Designing a minibinder for a Megasphaera sigma-70 family RNA polymerase sigma factor

Target sequence: MTNENKVQWKWTLDVLSRAKDGDTAAFSQLAEQYGPLMGAVSSRYVSYYTDLSEARQAALRGLHEAVCRWDGTHFSSLQQLHYFLKKEIHRYVRNETARMAYDRRHYGQSIDSGGQWTDLPDAMADDAPGPAEAAIETERNQILQKALQNLPPRERQIVTGRIYENKTVRELGAHFGVTHQYISKIYGKAIQKLRDWLTPYDIQPT

Starting binder: SLASLGFSEEQIAEFKEEAEELKEDAEEDGLDDDDVDDLIFNFARSKLIWYLGSASPYAIVQLVIYLMA

Co-folded model of the target and the binder:
């Protein structure tokens, strides 16, 4: 871990945030910084597209989707961000190509996906879940809350910070004044207890 | 369970396989266990948002339990 890595990390996070807010120059900077990743994804899936340029457009759509769907999760390192983007872009293009292969088998032609970053057709204002779905969600939340109350206070605080506050193990370590390795160990213990307590509500194949 | 969230057994198996590939890639590039734990959490949340449109706390816990098992 070097000062250069810390500077590049903060710069990359700033660019990511600006791109999420719609800054097209920031998005272009991300695309350039991740050019080797764009090339790798493009080359892997090029057989589904007219040419490499079209495959690269698909990879760029994947990057844009990953940026837009990023929920402000705080990554602990540049490597974490890199593997988040790698997996999200790869999954996006794989899903697009799988849909194209299905359409070719059933309709004999590709669906035109376009290269624009426009919203899908407007849905009506989002609906609240129906009464049955709302009851299920309420019961699930109560089940989780009961299980969390069974955890020792430190374990409960760590799990709550991860799940409800979207904090990393490093952020929790700083908050509690302990190492992030210790947080990870306690988190693992808490998850195992939750597994044991939540099993009666689910079937878990081994 | 993930089945109660609306995922098929095939989807559940795919999530586990993808998570193992993520761990292997991360380990190959030298990330430590706590970085991997953060990656698995973010992976789980991203899957729920992508496939279900949202990531409720219950769903996150269920998927994380499965992926860390």
């Amino acid at each position: 871990m070097t000062n250069e890595n810390k500077v590049q990390w903060k710069w990359t996070l700033d660019v990511l945030s600006r791109a999420k807010d719609g800054d097209t120059a920031a998005f272009s900077q991300l695309a350039e910084q991740y050019g080797p990743l764009m090339g790798a994804v493009s080359s892997r899936y090029v057989s589904y597209y007219t040419d490499l340029s079209e495959a690269r457009q698909a990879a760029l759509r994947g990057l844009h989707e990953a940026v837009c769907r990023w929920d402000g999760t705080h990554f602990s390192s540049l490597q974490q961000l890199h593997y988040f983007l790698k997996k999200e872009i790869h999954r996006y293009v794989r899903n697009e190509t799988a849909r194209m292969a299905y359409d070719r088998r059933h309709y004999g032609q590709s669906i035109d996906s376009g290269g624009q970053w426009t919203d899908l057709p407007d849905a009506m204002a989002d609906d609240a879940p129906g009464p049955a779905e709302a009851a299920i969600e309420t019961e699930r939340n109560q089940i989780l809350q009961k299980a969390l109350q069974n955890l020792p206070p430190r374990e409960r605080q760590i799990v709550t910070g991860r799940i409800y506050e979207n904090k990393t193990v490093r952020e929790l370590g700083a908050h509690f004044g302990v190492t992030h390795q210790y947080i990870s160990k306690i988190y693992g213990k808490a998850i195992q207890k939750l597994r044991d307590w939540l099993t009666p509500y689910d079937i878990q194949p081994t | 369970s993930l089945a109660s969230l609306g995922f098929s057994e095939e989807q559940i198996a795919e999530f586990k396989e993808e998570a193992e590939e993520l761990k292997e890639d991360a380990e190959e590039d030298g990330l430590d266990d706590d970085d991997v734990d953060d990656l698995i959490f973010n992976f789980a949340r991203s899957k729920l948002i992508w496939y279900l449109g949202s990531a409720s706390p219950y769903a996150i816990v269920q998927l994380v339990i499965y992926l860390m098992a």

Every structure and binding outcome here comes from computation, not measurement.

Binder A26, in helix 1, has no steady target contact, and A69, at the chain's end, grazes target R195. Are A26E and A69Q together a help, a hindrance or neither for binding?

Prediction: A help, and this mutant becomes the running best. Q69 packs against target R195, perhaps thanks to its longer reach, while E26 finds no steady partner. The pose shifts: binder D37 gains target Y187, and helix 1 loses contacts, including E18's salt bridge to target R94. Neither substitution can be credited alone.

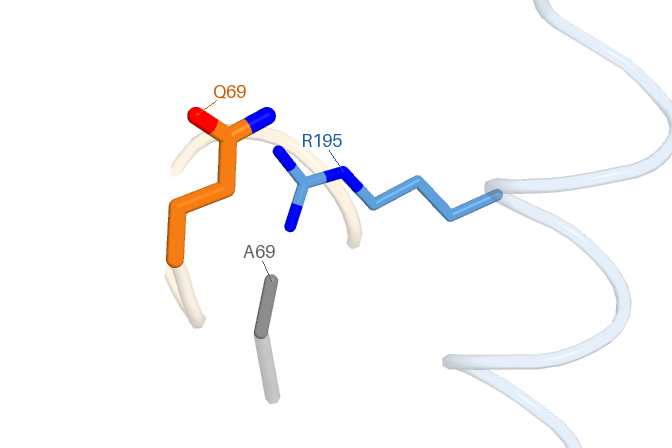
A69Q beside target R195, with the old side chain gray, the new one orange and target residues blue. Throughout, dashed lines are the polar contacts of just the one model drawn; only those that persist from model to model count as bonds in the text.

Binder S54, in a loop, holds no steady contact, while P57, at the start of helix 3, rests on target I163 and Y164. Does pairing S54N with P57E help or harm binding?

Prediction: It harms. In a shifted pose, E57 keeps those partners, N54 has none, and binder D34 gains target Q181 and S184. A charge may suit this largely nonpolar patch poorly, though either substitution could be responsible.

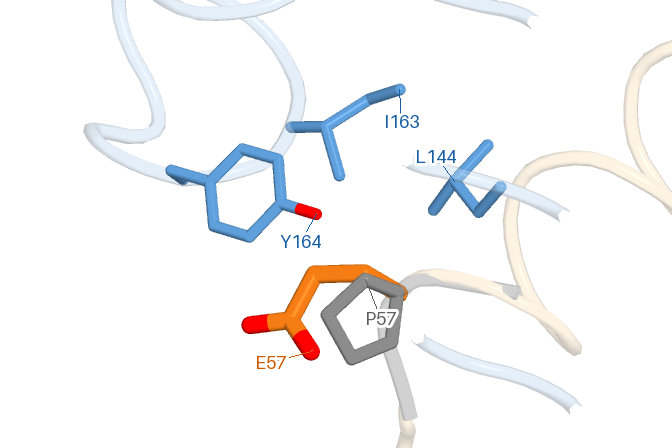
P57E near target L144, I163 and Y164, with the old binder overlaid on the new pose.

Binder loop residue L5 brushes target R140. D38, in helix 2, forms a salt bridge with target R162, packs against T168 and hydrogen-bonds to the V169 backbone. With L5I and D38E, would the complex be more or less stable?

Prediction: Much less stable. I5 still brushes R140, and E38 keeps R162 and T168 but loses the backbone bond. The pose moves, and binder D37 leaves target Y187. Glutamate may be too long for this spot, although L5I could share the blame.

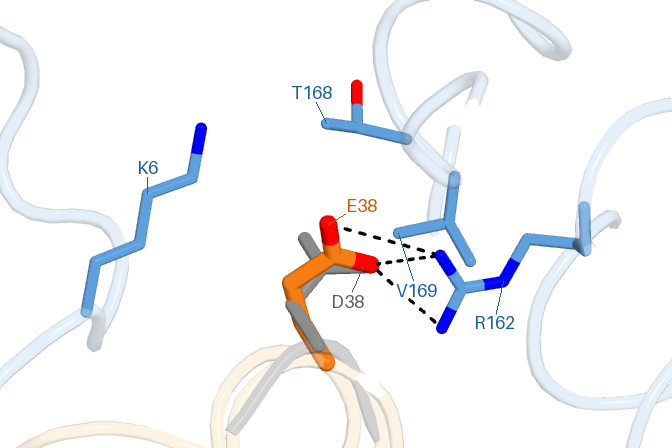
D38E near target R162, T168 and V169, with the old binder overlaid on the new pose.

Binder P57 lies against target I163 and Y164. Does binding rise after P57V alone?

Prediction: No, it falls sharply. The mutant yields no reliable pose from which to read contacts. Valine is nonpolar too, so the position may depend on proline's ring and the way it restrains the backbone where helix 3 begins.

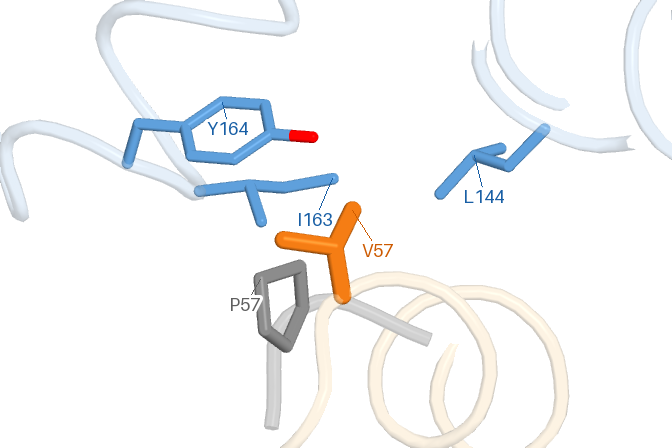
P57V with target L144, I163 and Y164.

Binder V61, in helix 3, packs against target L144 and I163. What is the verdict on V61A: help, hindrance or neither?

Prediction: Neither, really, so the running best keeps valine. A61 only skims target L144, I163 and L198, and binder S4 loses its hydrogen bond to target R140. Valine's extra bulk seems to contribute little here.

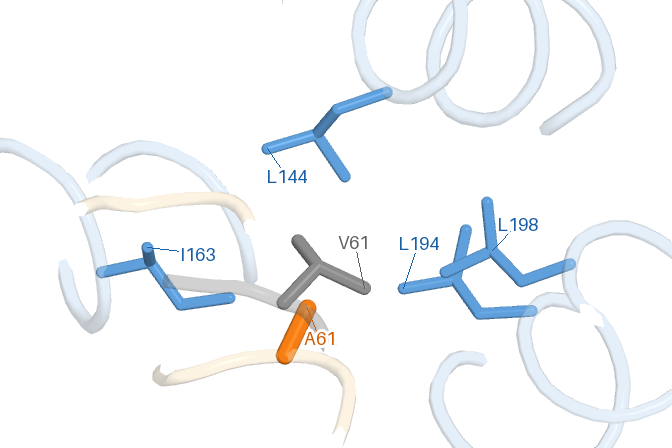
V61A among target L144, I163, L194 and L198.

Binder D29, in helix 1, makes a backbone hydrogen bond with target Y83, and Y58, in helix 3, lies against target R140. Put plainly, does combining D29N and Y58H help or harm binding?

Prediction: It harms badly, and no trustworthy pose emerges. Tyrosine offers arginine a broad aromatic face that the smaller histidine may not match. D29N also removes a charge, however, and this mutant cannot separate the two effects.

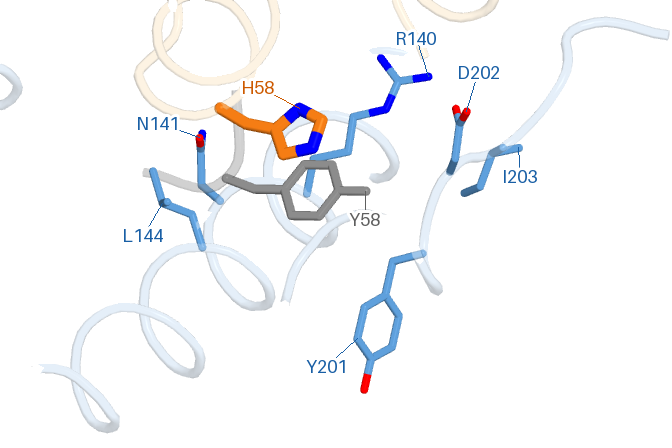
Y58H with nearby target residues, including R140, N141 and L144.

Binder F41, in helix 2, packs against target R162, I163 and N166. Would F41M make the complex more or less stable?

Prediction: More stable, and F41M joins the running best. M41 keeps R162 and I163, and in the shifted pose binder R45 hydrogen-bonds to the backbone of both. Binder S4 lets go of target R140, and P57 of target I163. A flexible side chain in place of a rigid ring may let helix 2 settle where R45 can reach that backbone.

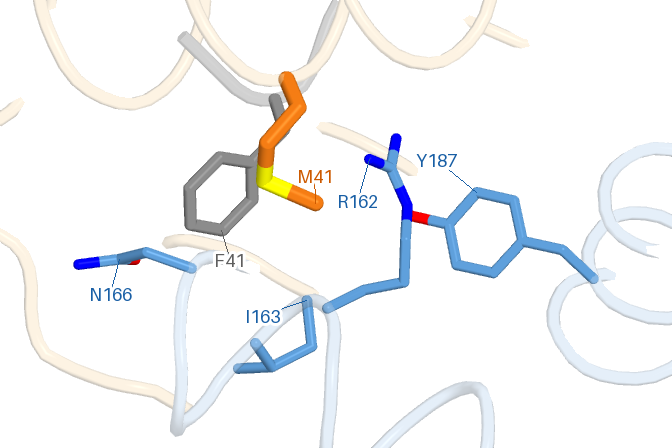
F41M with target R162, I163, N166 and Y187.

Binder Y58 rests against target R140. Does binding rise with Y58Q on its own?

Prediction: No, it drops steeply, leaving no dependable pose. Glutamine can hydrogen-bond but has no ring. Together with the mutant containing Y58H, this suggests that the position needs tyrosine's large aromatic surface, for meeting R140 or for supporting the binder's fold.

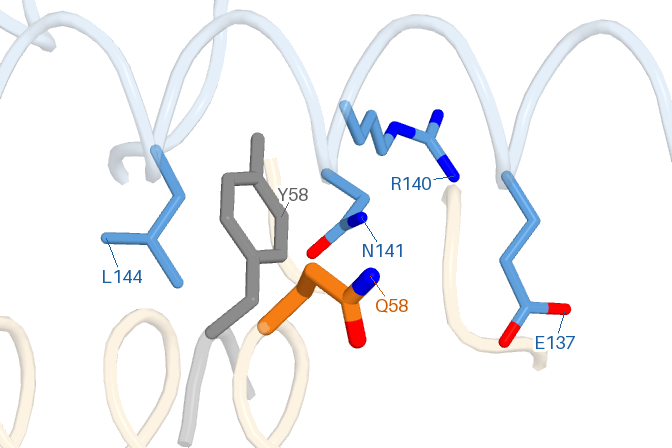
Y58Q with target E137, R140, N141 and L144.

Binder S56, in the loop just before helix 3, makes only glancing contact with target E137. Is S56G a help, a hindrance or neither for binding?

Prediction: A hindrance. G56 has no steady target contact, but so faint a loss explains little. Serine often caps the start of a helix and glycine loosens a backbone, so the cost may arise within the binder.

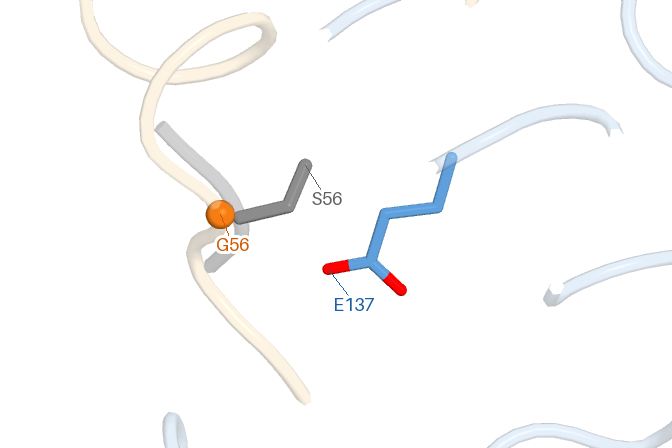
S56G beside target E137.

Binder D25, in helix 1, lightly touches target Y83 and K86. Does D25Y help or harm binding?

Prediction: Neither, really, and it is not kept. The pose shifts and Y25 packs against target Q79. The ring appears to exchange one marginal contact for another.

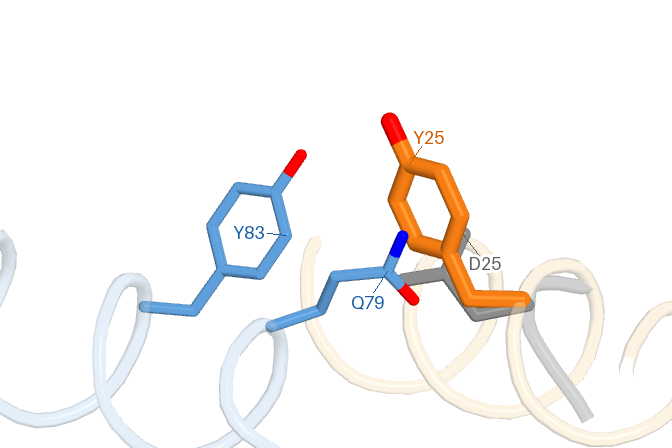
D25Y near target Q79 and Y83, with the old binder overlaid on the new pose.

Binder D33, in helix 2, just reaches target R170. If D33E went in, would the complex be more or less stable?

Prediction: About equally stable, so D33 stays. E33 has no steady partner, while binder D34 meets target Q181 in a shifted pose. With the charge preserved and little contact at stake, side-chain length probably matters little.

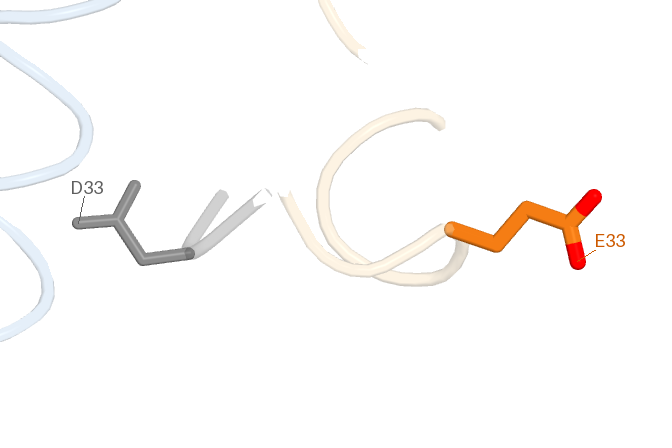
D33E, with the old binder overlaid on the new pose and no target residue near enough to draw.

Binder D34, in helix 2, has no steady contact in this model of the running best, and Q62, in helix 3, grazes target L198. Does binding rise after D34W and Q62W?

Prediction: No, it stays about flat, and neither is carried forward. W34 finds no steady partner. W62 packs against target L198 and D202, but the pose shifts and binder I65 loses target L194, so the gain and loss may cancel.

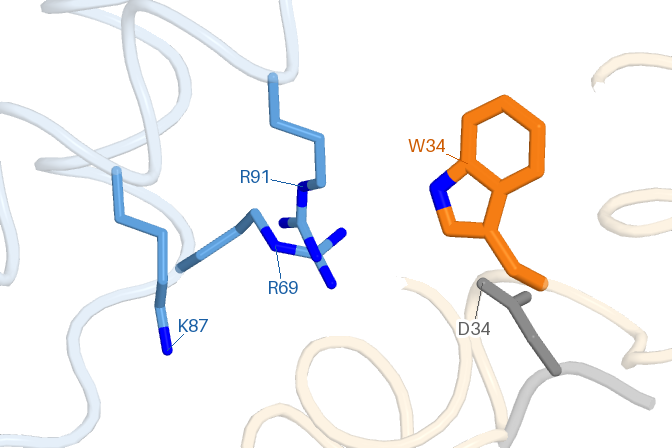
D34W with target R69, K87 and R91.

In binder helix 1, L22 lacks a steady contact, while E26 now forms a salt bridge with target K87. Are L22M and E26D a help, a hindrance or neither for binding?

Prediction: Neither, so the running best stands. As the pose moves, M22 packs against target R94, D26 forms its salt bridge with R94 instead, and binder S1 gains packing on target D202. One basic partner may serve about as well as another.

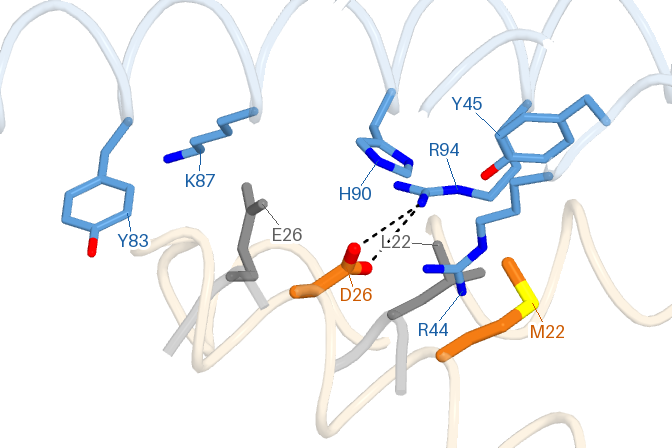
L22M and E26D with nearby target residues, including Y83, K87 and R94.

Binder P57 now packs against target Y164. Does P57R help or harm binding?

Prediction: It harms. Yet R57 touches both target I163 and Y164, and the shifted pose adds salt bridges from binder D25 to target K86 and binder E26 to target R94. These contacts do not explain the decline. With acidic, nonpolar and basic replacements all in poorer mutants, proline's shape is the likeliest requirement.

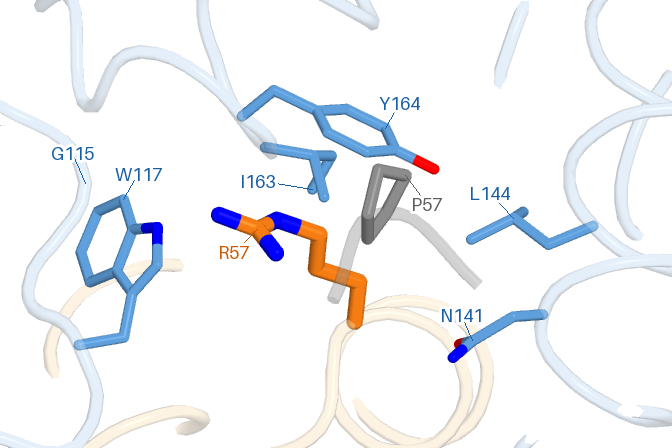
P57R with nearby target residues, including L144, I163 and Y164.

Binder D29 packs against target Y83. Would the complex be more or less stable with D29E?

Prediction: About equally stable, and D29 is retained. In a shifted pose, E29 leaves Y83 and only brushes target R94. That packing therefore looks dispensable, at least while the position stays acidic.

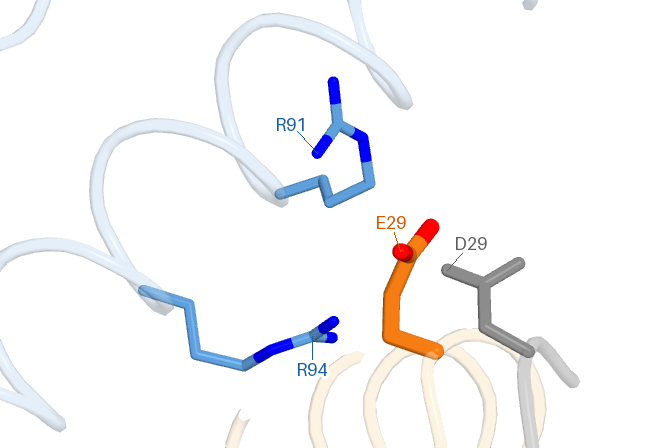
D29E near target R91 and R94, with the old binder overlaid on the new pose.

Binder loop residue S8 has no steady contact, W50 in helix 2 packs against target S47 and Y48, and V61 against target L144 and I163. Does binding rise after S8T, W50Y and V61A?

Prediction: Yes, it rises, and all three enter the running best. Y50 packs against target A98, A101 and R105, hydrogen-bonding to R105 as well. T8 has no steady partner, and A61 again only skims its neighbors. The pose shifts, bringing binder N42 onto target R91 and binder I49 onto target N95 and R99, while M41 loses target I163. V61A was neutral in an earlier background, so W50Y, with a smaller ring and a hydroxyl, is the likeliest contributor, but no mutant isolates it.

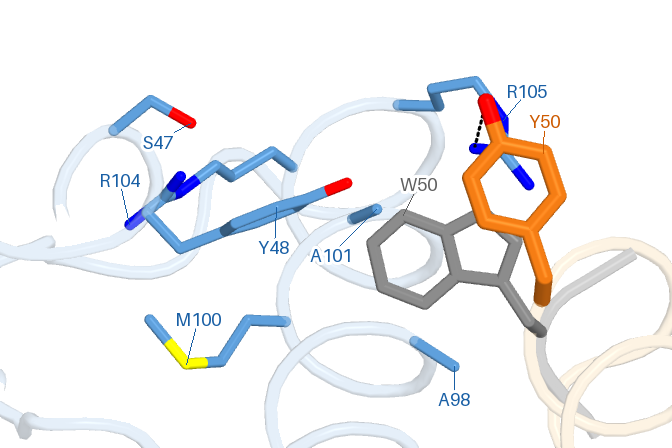
W50Y with nearby target residues, including S47, Y48, A98, A101 and R105.

The best design overall carries S8T, A26E, F41M, W50Y, V61A and A69Q. Its modelled interface is confident, and it is predicted to bind far better than the starting binder.

Final binder: SLASLGFTEEQIAEFKEEAEELKEDEEEDGLDDDDVDDLIMNFARSKLIYYLGSASPYAIAQLVIYLMQ

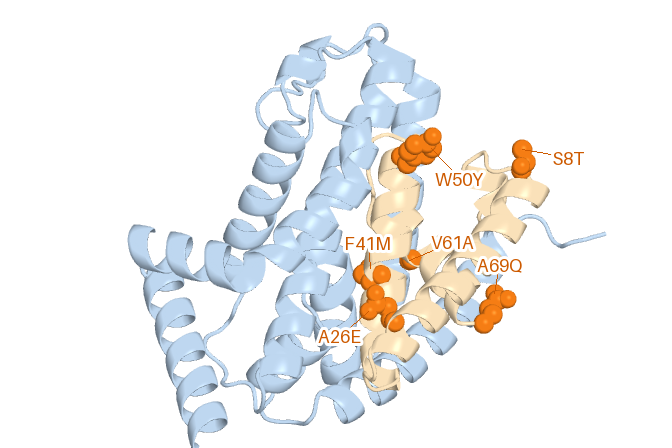
The whole final complex, with the target pale blue, the binder pale orange and side chains that differ from the start as orange spheres.

What does this target want from a binder? The predictions favor an interface carried mainly by helices 2 and 3. In helix 2, short acidic side chains suit a basic, polar surface: binder D35 pairs with target R170, D37 hydrogen-bonds to target R162 and S184, and D38 engages target R162 and the V169 backbone. Flexible methionine is preferred to phenylalanine at binder position 41, with R45 bonding to the backbone of target R162 and I163. Farther along, binder I49 and Y50 cover the target helix from N95 to R105, though the case for tyrosine rests on a combined mutant.

In helix 3, the predictions favor proline at 57 against target Y164 and tyrosine at 58 against target R140, preceded by serine at 56. Nonpolar binder I60, I65 and M68 cover target I163, L194, Y187 and I191, and Q69 rests on target R195, although these positions were not tested singly.

The predictions argue against replacing binder P57 or Y58, putting glycine at 56 and, less certainly, lengthening D38. The individual changes tried at binder positions 25, 29, 33 and 61 make little difference, and added bulk or extra contacts do not by themselves improve predicted binding.